A tryptophan set among leucines, isoleucines and other aromatic rings marks this site on serine acetyltransferase from Gammaproteobacteria, an enzyme of cysteine biosynthesis. The site is almost entirely helical and also carries several lysines and an arginine.

Target sequence: MWANYIKSDLSRYVGEDNLNYKSFLKEYFLNTGFKFSVWLRIAKFSHSPVLKTIARFQHLRFKQKYLLDISIKADIGYGLYLGHGGGIMVNRTAKLGNNVNLSPFTTIGSNHENAAEIGDNVYIGPNVSIVEDVKIGDNVKIGAGAVVTRDVPSSATAVGVPVKVLKIDDTPNEYVINRWQSHH

The starting minibinder, 71 residues long: SDDFDEEEIEEAMDDARELAVALKKHGVDKNGDFSQEMIRLIAKYYLDLLDAGISPKNAKDAVIAIMKANA

Predicted complex (target, then binder):
Amino acid sequence: MWANYIKSDLSRYVGEDNLNYKSFLKEYFLNTGFKFSVWLRIAKFSHSPVLKTIARFQHLRFKQKYLLDISIKADIGYGLYLGHGGGIMVNRTAKLGNNVNLSPFTTIGSNHENAAEIGDNVYIGPNVSIVEDVKIGDNVKIGAGAVVTRDVPSSATAVGVPVKVLKIDDTPNEYVINRWQSHH
Amino acid sequence: SDDFDEEEIEEAMDDARELAVALKKHGVDKNGDFSQEMIRLIAKYYLDLLDAGISPKNAKDAVIAIMKANA
Repeated sequence: MWANYIKSDLSRYVGEDNLNYKSFLKEYFLNTGFKFSVWLRIAKFSHSPVLKTIARFQHLRFKQKYLLDISIKADIGYGLYLGHGGGIMVNRTAKLGNNVNLSPFTTIGSNHENAAEIGDNVYIGPNVSIVEDVKIGDNVKIGAGAVVTRDVPSSATAVGVPVKVLKIDDTPNEYVINRWQSHH
Repeated sequence: SDDFDEEEIEEAMDDARELAVALKKHGVDKNGDFSQEMIRLIAKYYLDLLDAGISPKNAKDAVIAIMKANA
């Protein structure tokens, strides 16, 4: 299980046609977001007590080193893209679909309700705050610096404080590249 | 470029070559040898685990398990 998640995450950086041990090693050292996602996936899904313990320790270490506070308990689909990472927080109750981009300094938080539910093929720009109890659809783009205080419909481009929908466009989200396909 | 200097990497190269042999036995890169550059990346990966305080045995087992999964 964790192996397929790691492959899906790697594919977001190199494409499905370039999944091999060479690209794994290179991207692990090039992209701190990918490095972190390796340990996040193993910590969540491994059945090996030894490997799971290593991954939990590495997850904590890189949480502190890279400021990547993404809970192991969060429900995150395939093809997570964190890029170079940094300053990201995802609450344990969050639900993220497949092929989600999380940009630096973005918070998916919770105080009294569950954190946001986010669909597939979603780009979350830098410095975005997403409040609890909101639903973000599929194929959505959230502009840099937005404060998402309400639901965002599928295929929307949404920006601002508080967030407002600028347009709805069903064409595939151009910010979400190298998508992992659900039927692999 | 990474957290480890050339002396540290060189000291890990024997362990990295041992890991490369083990990875071949597990089906990683059956048709060719790991290039010198790939062996150096394996060394860095191993050193990263050691730097985290993981024992040499557990670090080697983790390298094999994770890289086998990405073969």

The structures and binding effects described here may be plausible, but all are predictions and none has been measured.

At the start, the binder's second helix lays M38, L41, K44 and Y45 along the target stretch from Y21 to F29. Further along, binder L49 meets the tryptophan, target W39, while binder D48 and D51 pair with target R61. From the third helix, I66 reaches target W2, F24, W39, I42 and L51. Each mutant is built on the reference, meaning the best design so far, and compared with it.

What does D48Y+I54Y do, putting tyrosines in the binder's second helix and the loop after it?

Result: Computed binding goes down sharply. In the reference, binder D48 hydrogen-bonds to target Y28 and forms a salt bridge and a backbone hydrogen bond with target R61, while binder I54 rests against the target's own I54. The mutant cannot be placed reliably. Lost charge and added bulk are both plausible causes, and the two edits cannot be judged apart.

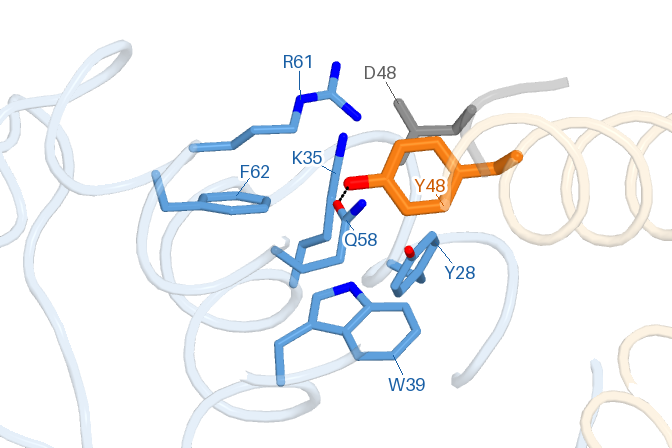
D48Y is shown near target Y28, K35, W39 and R61, with the old side chain gray, the new one orange and the target's residues blue. Only one of the repeated predictions is pictured each time, with dashes for its possible hydrogen bonds; the text follows the consensus of the predictions, so the two can differ.

How does F34L fare, trading a ring for a branched chain in a binder loop?

Result: It ranks about the same and is not kept. Both side chains lie against target Y21, which suggests that this contact needs no aromatic ring from the binder.

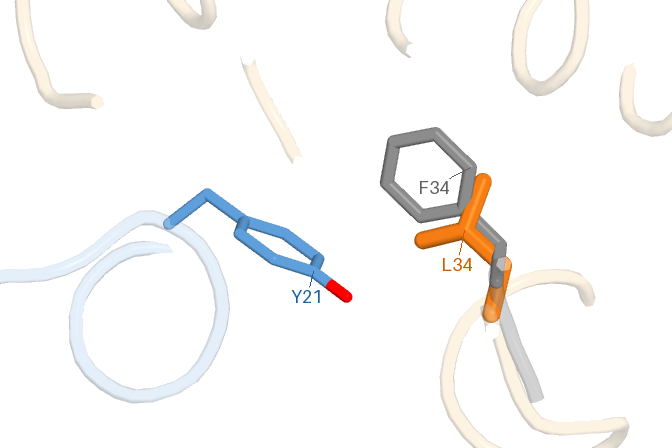
F34L appears beside target Y21.

What happens when M38Q places an amide in the second helix?

Result: The edit is predicted to destabilize the complex. Binder M38 touches target Y21, K22 and K26, and the glutamine version has no dependable bound model. Although similar in length, glutamine is polar, so it probably suits the tyrosine ring and the lysines' hydrocarbon stems less well.

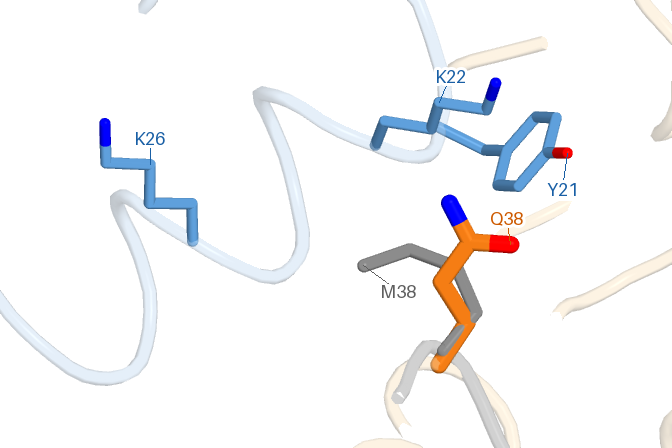
M38Q is drawn with target Y21, K22 and K26.

Does D3Y, near the binder's N-terminus, make a difference?

Result: Computed binding is essentially unchanged, and the aspartate stays. Neither residue holds a lasting contact with the target in this comparison, so the ring seems to find nothing to settle on.

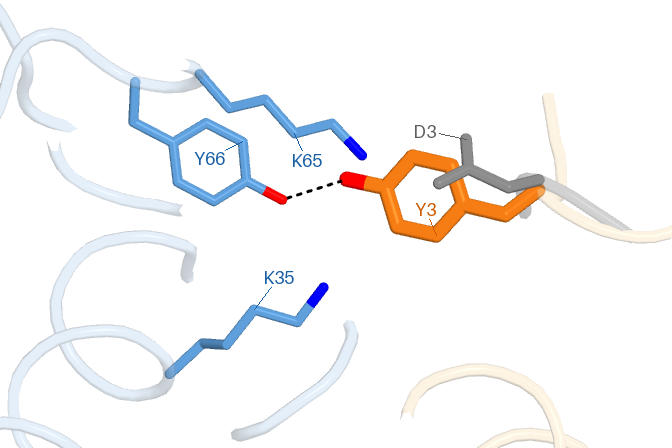
D3Y is shown with target K35, K65 and Y66.

What follows from A62Y, which enlarges a side chain in the third helix?

Result: The mutant ranks worse. Binder A62 only grazes target L51 and I54, and with tyrosine the binder's placement becomes uncertain. A light contact need not mean spare room, and the ring may simply be too large for the gap.

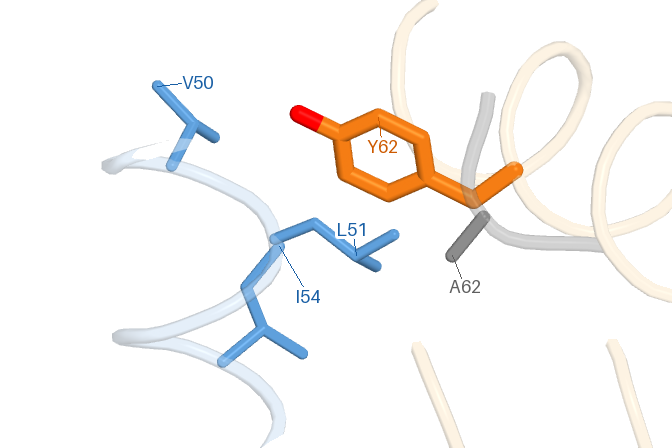
A62Y appears with target V50, L51 and I54.

How does D2I+D48L compare, with two binder aspartates made hydrophobic?

Result: It ranks far worse. Binder D2 has no regular partner on the target, whereas D48 has its polar links to target Y28 and R61, which leucine's side chain cannot reproduce. No trustworthy complex emerges. Both mutants that replace D48 fare badly, making that loss the likely cause, although each carries a second edit.

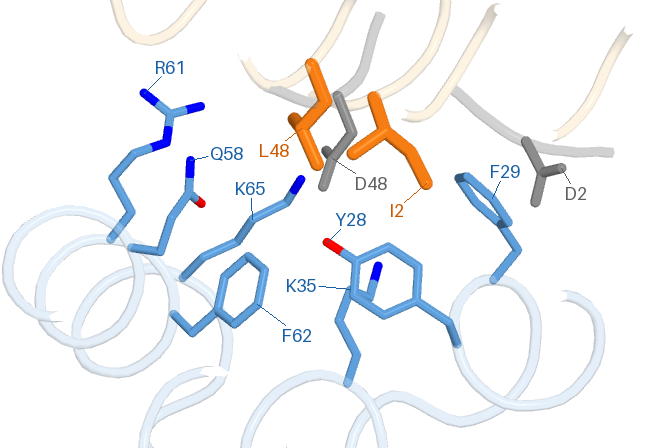
D2I+D48L is drawn with target residues including Y28, K35, R61 and K65.

What is the effect of I54A, which trims the loop residue after the binder's second helix?

Result: Computed binding goes up, and this mutant becomes the reference. The alanine still touches target I54. Nearby, binder A52 shifts from target R61 to Q58, and binder N58 gains a contact with target V50. The smaller side chain may let this end of the binder sit more comfortably.

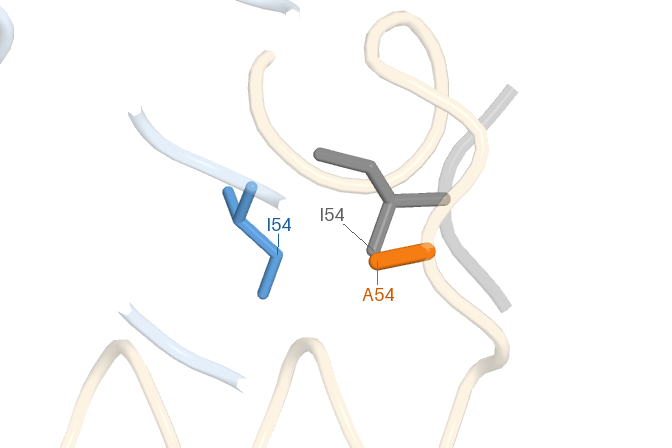
The binder edit I54A is shown beside the target's I54.

Where does E37N land, shortening and neutralizing a side chain in the second helix?

Result: It ranks worse than the reference. Binder E37 brushes target K26, while asparagine makes no consistent contact. Binder D48 also trades its backbone hydrogen bond with target R61 for a hydrogen bond to target Q58. Weaker attraction to the lysine could contribute, but so faint a contact is thin evidence.

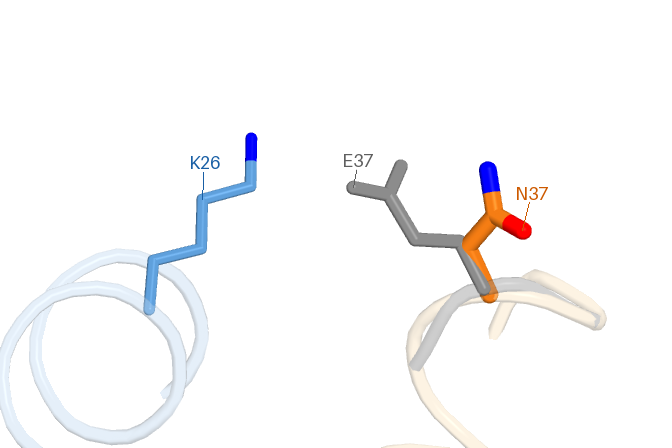
E37N appears with target K26.

What does removing one carbon through L41V do?

Result: It is predicted to destabilize the complex severely. Binder L41 reaches from the second helix to target L25, K26 and F29, and the valine mutant has no well-defined position on the target. Valine is still hydrophobic, but it probably falls short of these partners, and its early branching is less favorable in a helix.

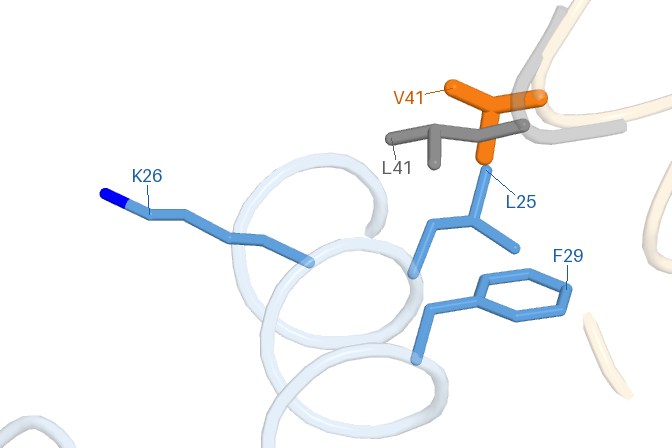
L41V is drawn with target L25, K26 and F29.

How about K44E, a charge reversal one turn further along?

Result: Computed binding drops steeply. Binder K44 lies against target F29, and the mutant gives no reliable structure to compare. Lysine can offer an aromatic ring both a long hydrocarbon stem and a positive charge, so the shorter, negative glutamate may fail on either count.

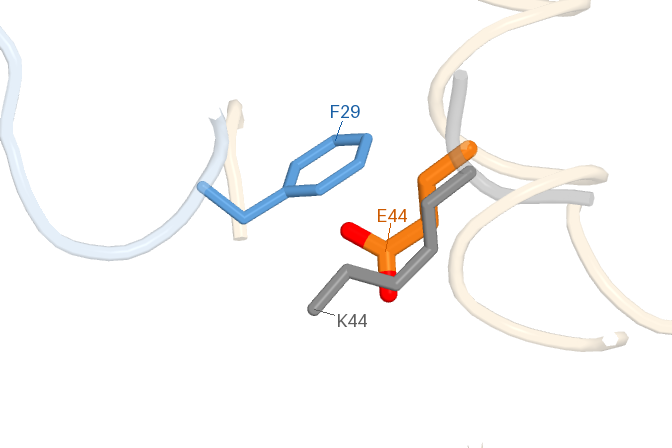
K44E is shown beside target F29.

What comes of V28L+N58G, which lengthens a binder loop residue and puts glycine in the third helix?

Result: The pair ranks worse. Binder L28 keeps the contact with target Y21 and adds a backbone hydrogen bond to it, but binder G58 gives up target V50. Elsewhere, binder I66 loses target L51, and binder M38 moves from target K26 to L25. Glycine may loosen the third helix, though its share of the outcome is not isolated.

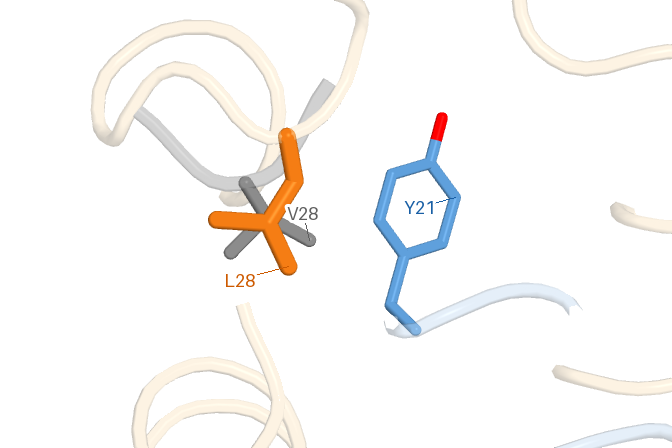
V28L appears beside target Y21.

How does A52E+A69W perform, replacing two binder alanines with larger residues?

Result: Computed binding goes down. Binder E52 keeps target Q58 and adds packing and a salt bridge with target R61. Binder W69 leaves target W2 for K7, L10 and F24. Binder D48 gains a salt bridge with target K35, and binder M67 reaches target F24. However, binder M38 and L41 both lose target K26, and a salt bridge that the reference now makes between binder D3 and target K65 disappears. The larger residues may gain local contacts at the expense of the overall fit, with neither singled out.

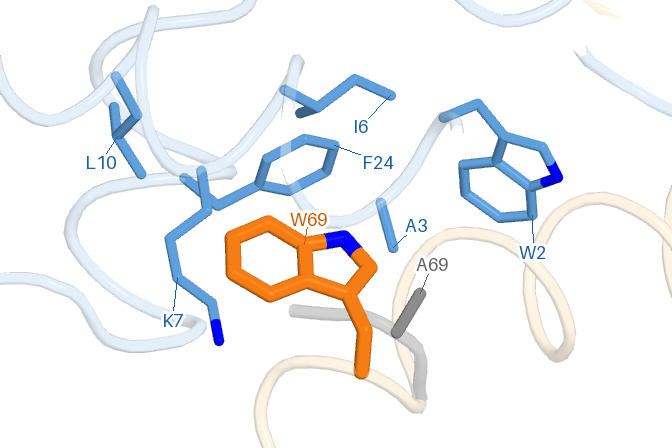
A69W is drawn with target W2, K7, L10 and F24.

What does K44V bring, with a small hydrophobic residue in place of the binder's lysine?

Result: This mutant ranks far worse. No convincing bound arrangement is found, so the fate of the contact with target F29 is unknown. Since neutral valine suffers as glutamate does, an added negative charge cannot explain both. Lysine's reach, its positive charge or both seem to matter.

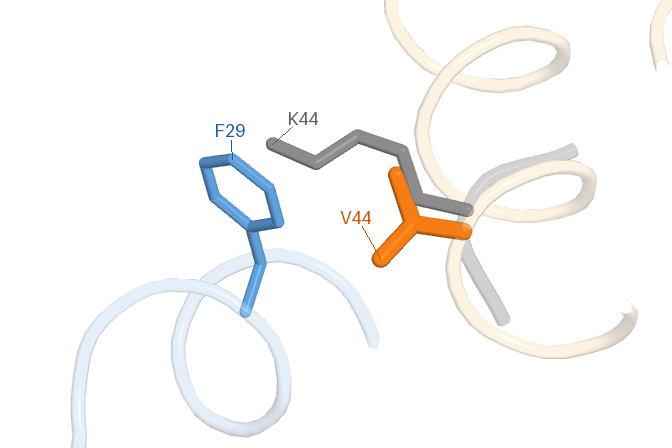
K44V is shown with target F29.

How does the third helix take M67Q?

Result: Computed binding holds about level, and the methionine stays. Binder M67 touches target Y21 and L25, whereas glutamine touches F24 and L25. Binder N70 loses its backbone hydrogen bond with target Y21, and binder M38 swaps target K26 for L25. The interface seems able to rearrange here, in contrast to the same substitution at binder position 38.

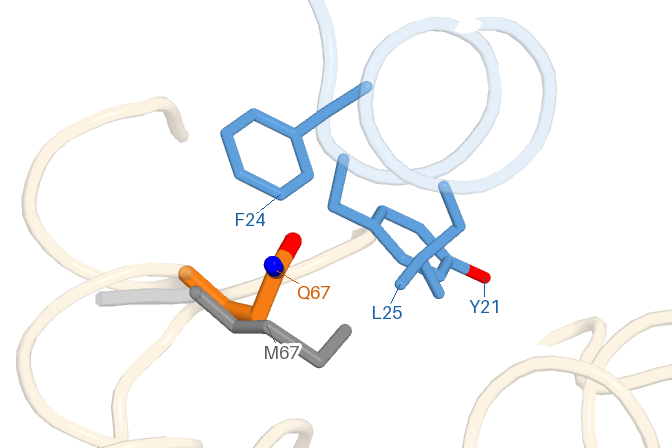
M67Q appears with target Y21, F24 and L25.

What happens with L49I+A65E, which moves a branch point in the second helix and adds an acid to the third?

Result: The pair is predicted to stabilize the complex greatly, and both edits enter the reference. Binder I49 keeps target W39 and also reaches target I54. Binder E65 rests against target W2 and L51, which alanine hardly met, presumably using its hydrocarbon stem. Binder D48 gains packing against target Y28 and a salt bridge with target K35. A closer fit along both helices is a reasonable explanation, but neither edit can claim the gain alone.

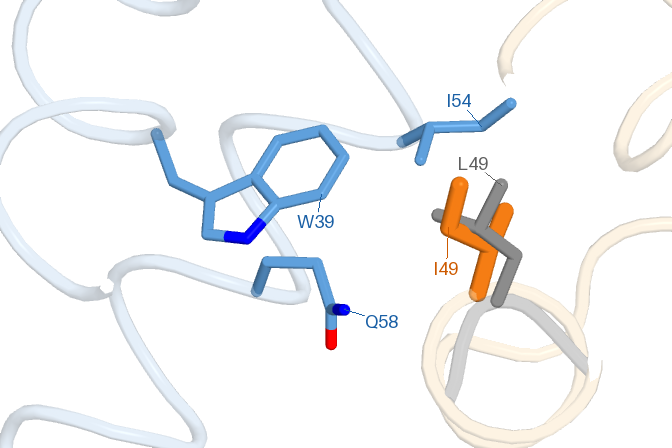
L49I is drawn with target W39, I54 and Q58.

What does Y45F change by removing a hydroxyl from the second helix?

Result: The mutant ranks better and becomes the reference. Both rings touch the same target residues, F24, L25, Y28, F29 and W39, so the contacts do not explain the gain. One possibility is that phenylalanine avoids the cost of burying a polar group in largely nonpolar surroundings.

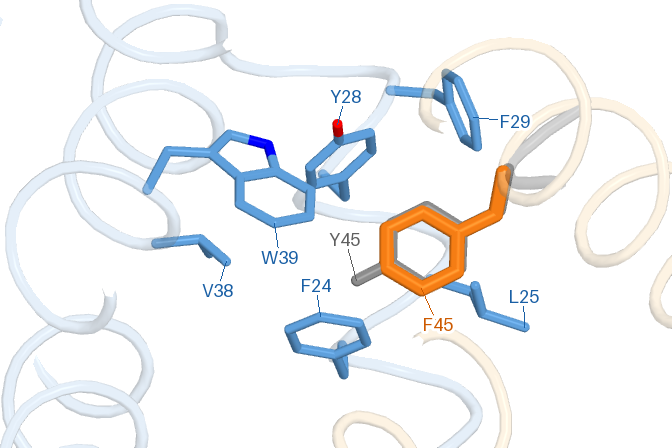
Y45F is shown among target F24, L25, Y28, F29 and W39.

How does D51R fare, reversing a charge late in the second helix?

Result: It ranks about the same and is not carried forward. In this reference, binder D51 only skims target R61. The new arginine packs against R61, bringing like charges together, and binder D48 loses its salt bridge with target K35. The added packing may roughly offset the electrostatic cost.

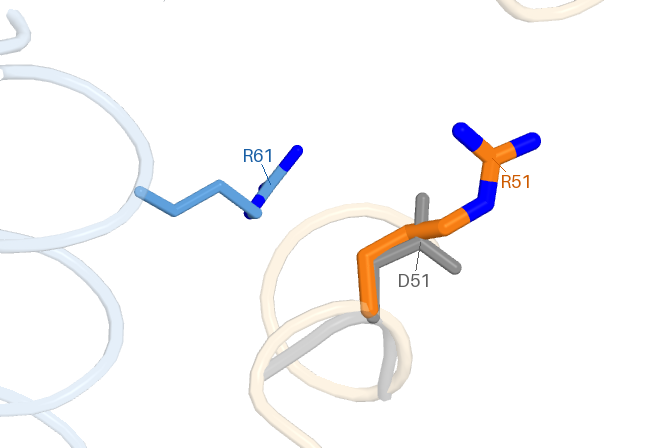
D51R appears beside target R61.

The best design overall carries Y45F+L49I+I54A+A65E. It ranks far better than the start, and its interface is modelled with confidence.

Final sequence: SDDFDEEEIEEAMDDARELAVALKKHGVDKNGDFSQEMIRLIAKFYLDILDAGASPKNAKDAVIEIMKANA

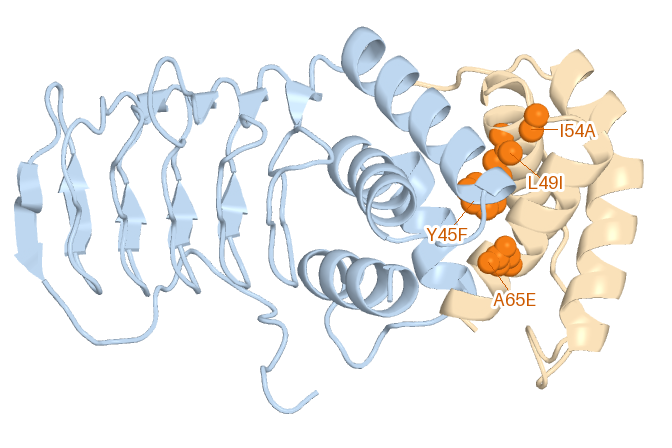
The whole final complex is shown with the target pale blue, the binder pale orange and the side chains that differ from the start as orange spheres.

Against this target, the predictions favor a closely fitted hydrophobic face on the binder's second helix. That means methionine at 38, leucine's reach at 41, lysine at 44 against target F29, and phenylalanine at 45 in the aromatic cluster that includes target W39. Beside that face, an aspartate at 48 appears to be the polar anchor, linking target Y28, K35, Q58 and R61.

The predictions also favor a small residue at binder position 54, and isoleucine at 49 together with glutamate at 65. Binder I66 contributes broad hydrophobic packing, and binder V28, D29, F34 and N70 gather around target Y21, though most of these are not tested singly. Binder positions 3, 34, 51 and 67 tolerate the substitutions tried.

The binder edits to avoid, on these predictions, are shorter side chains at 41 or 44, an amide at 37 or 38, a bulky ring at 62, and probably any loss of the acid at 48. The pairs V28L+N58G and A52E+A69W also lower computed binding despite making new contacts, so an added interaction should be weighed against those it displaces.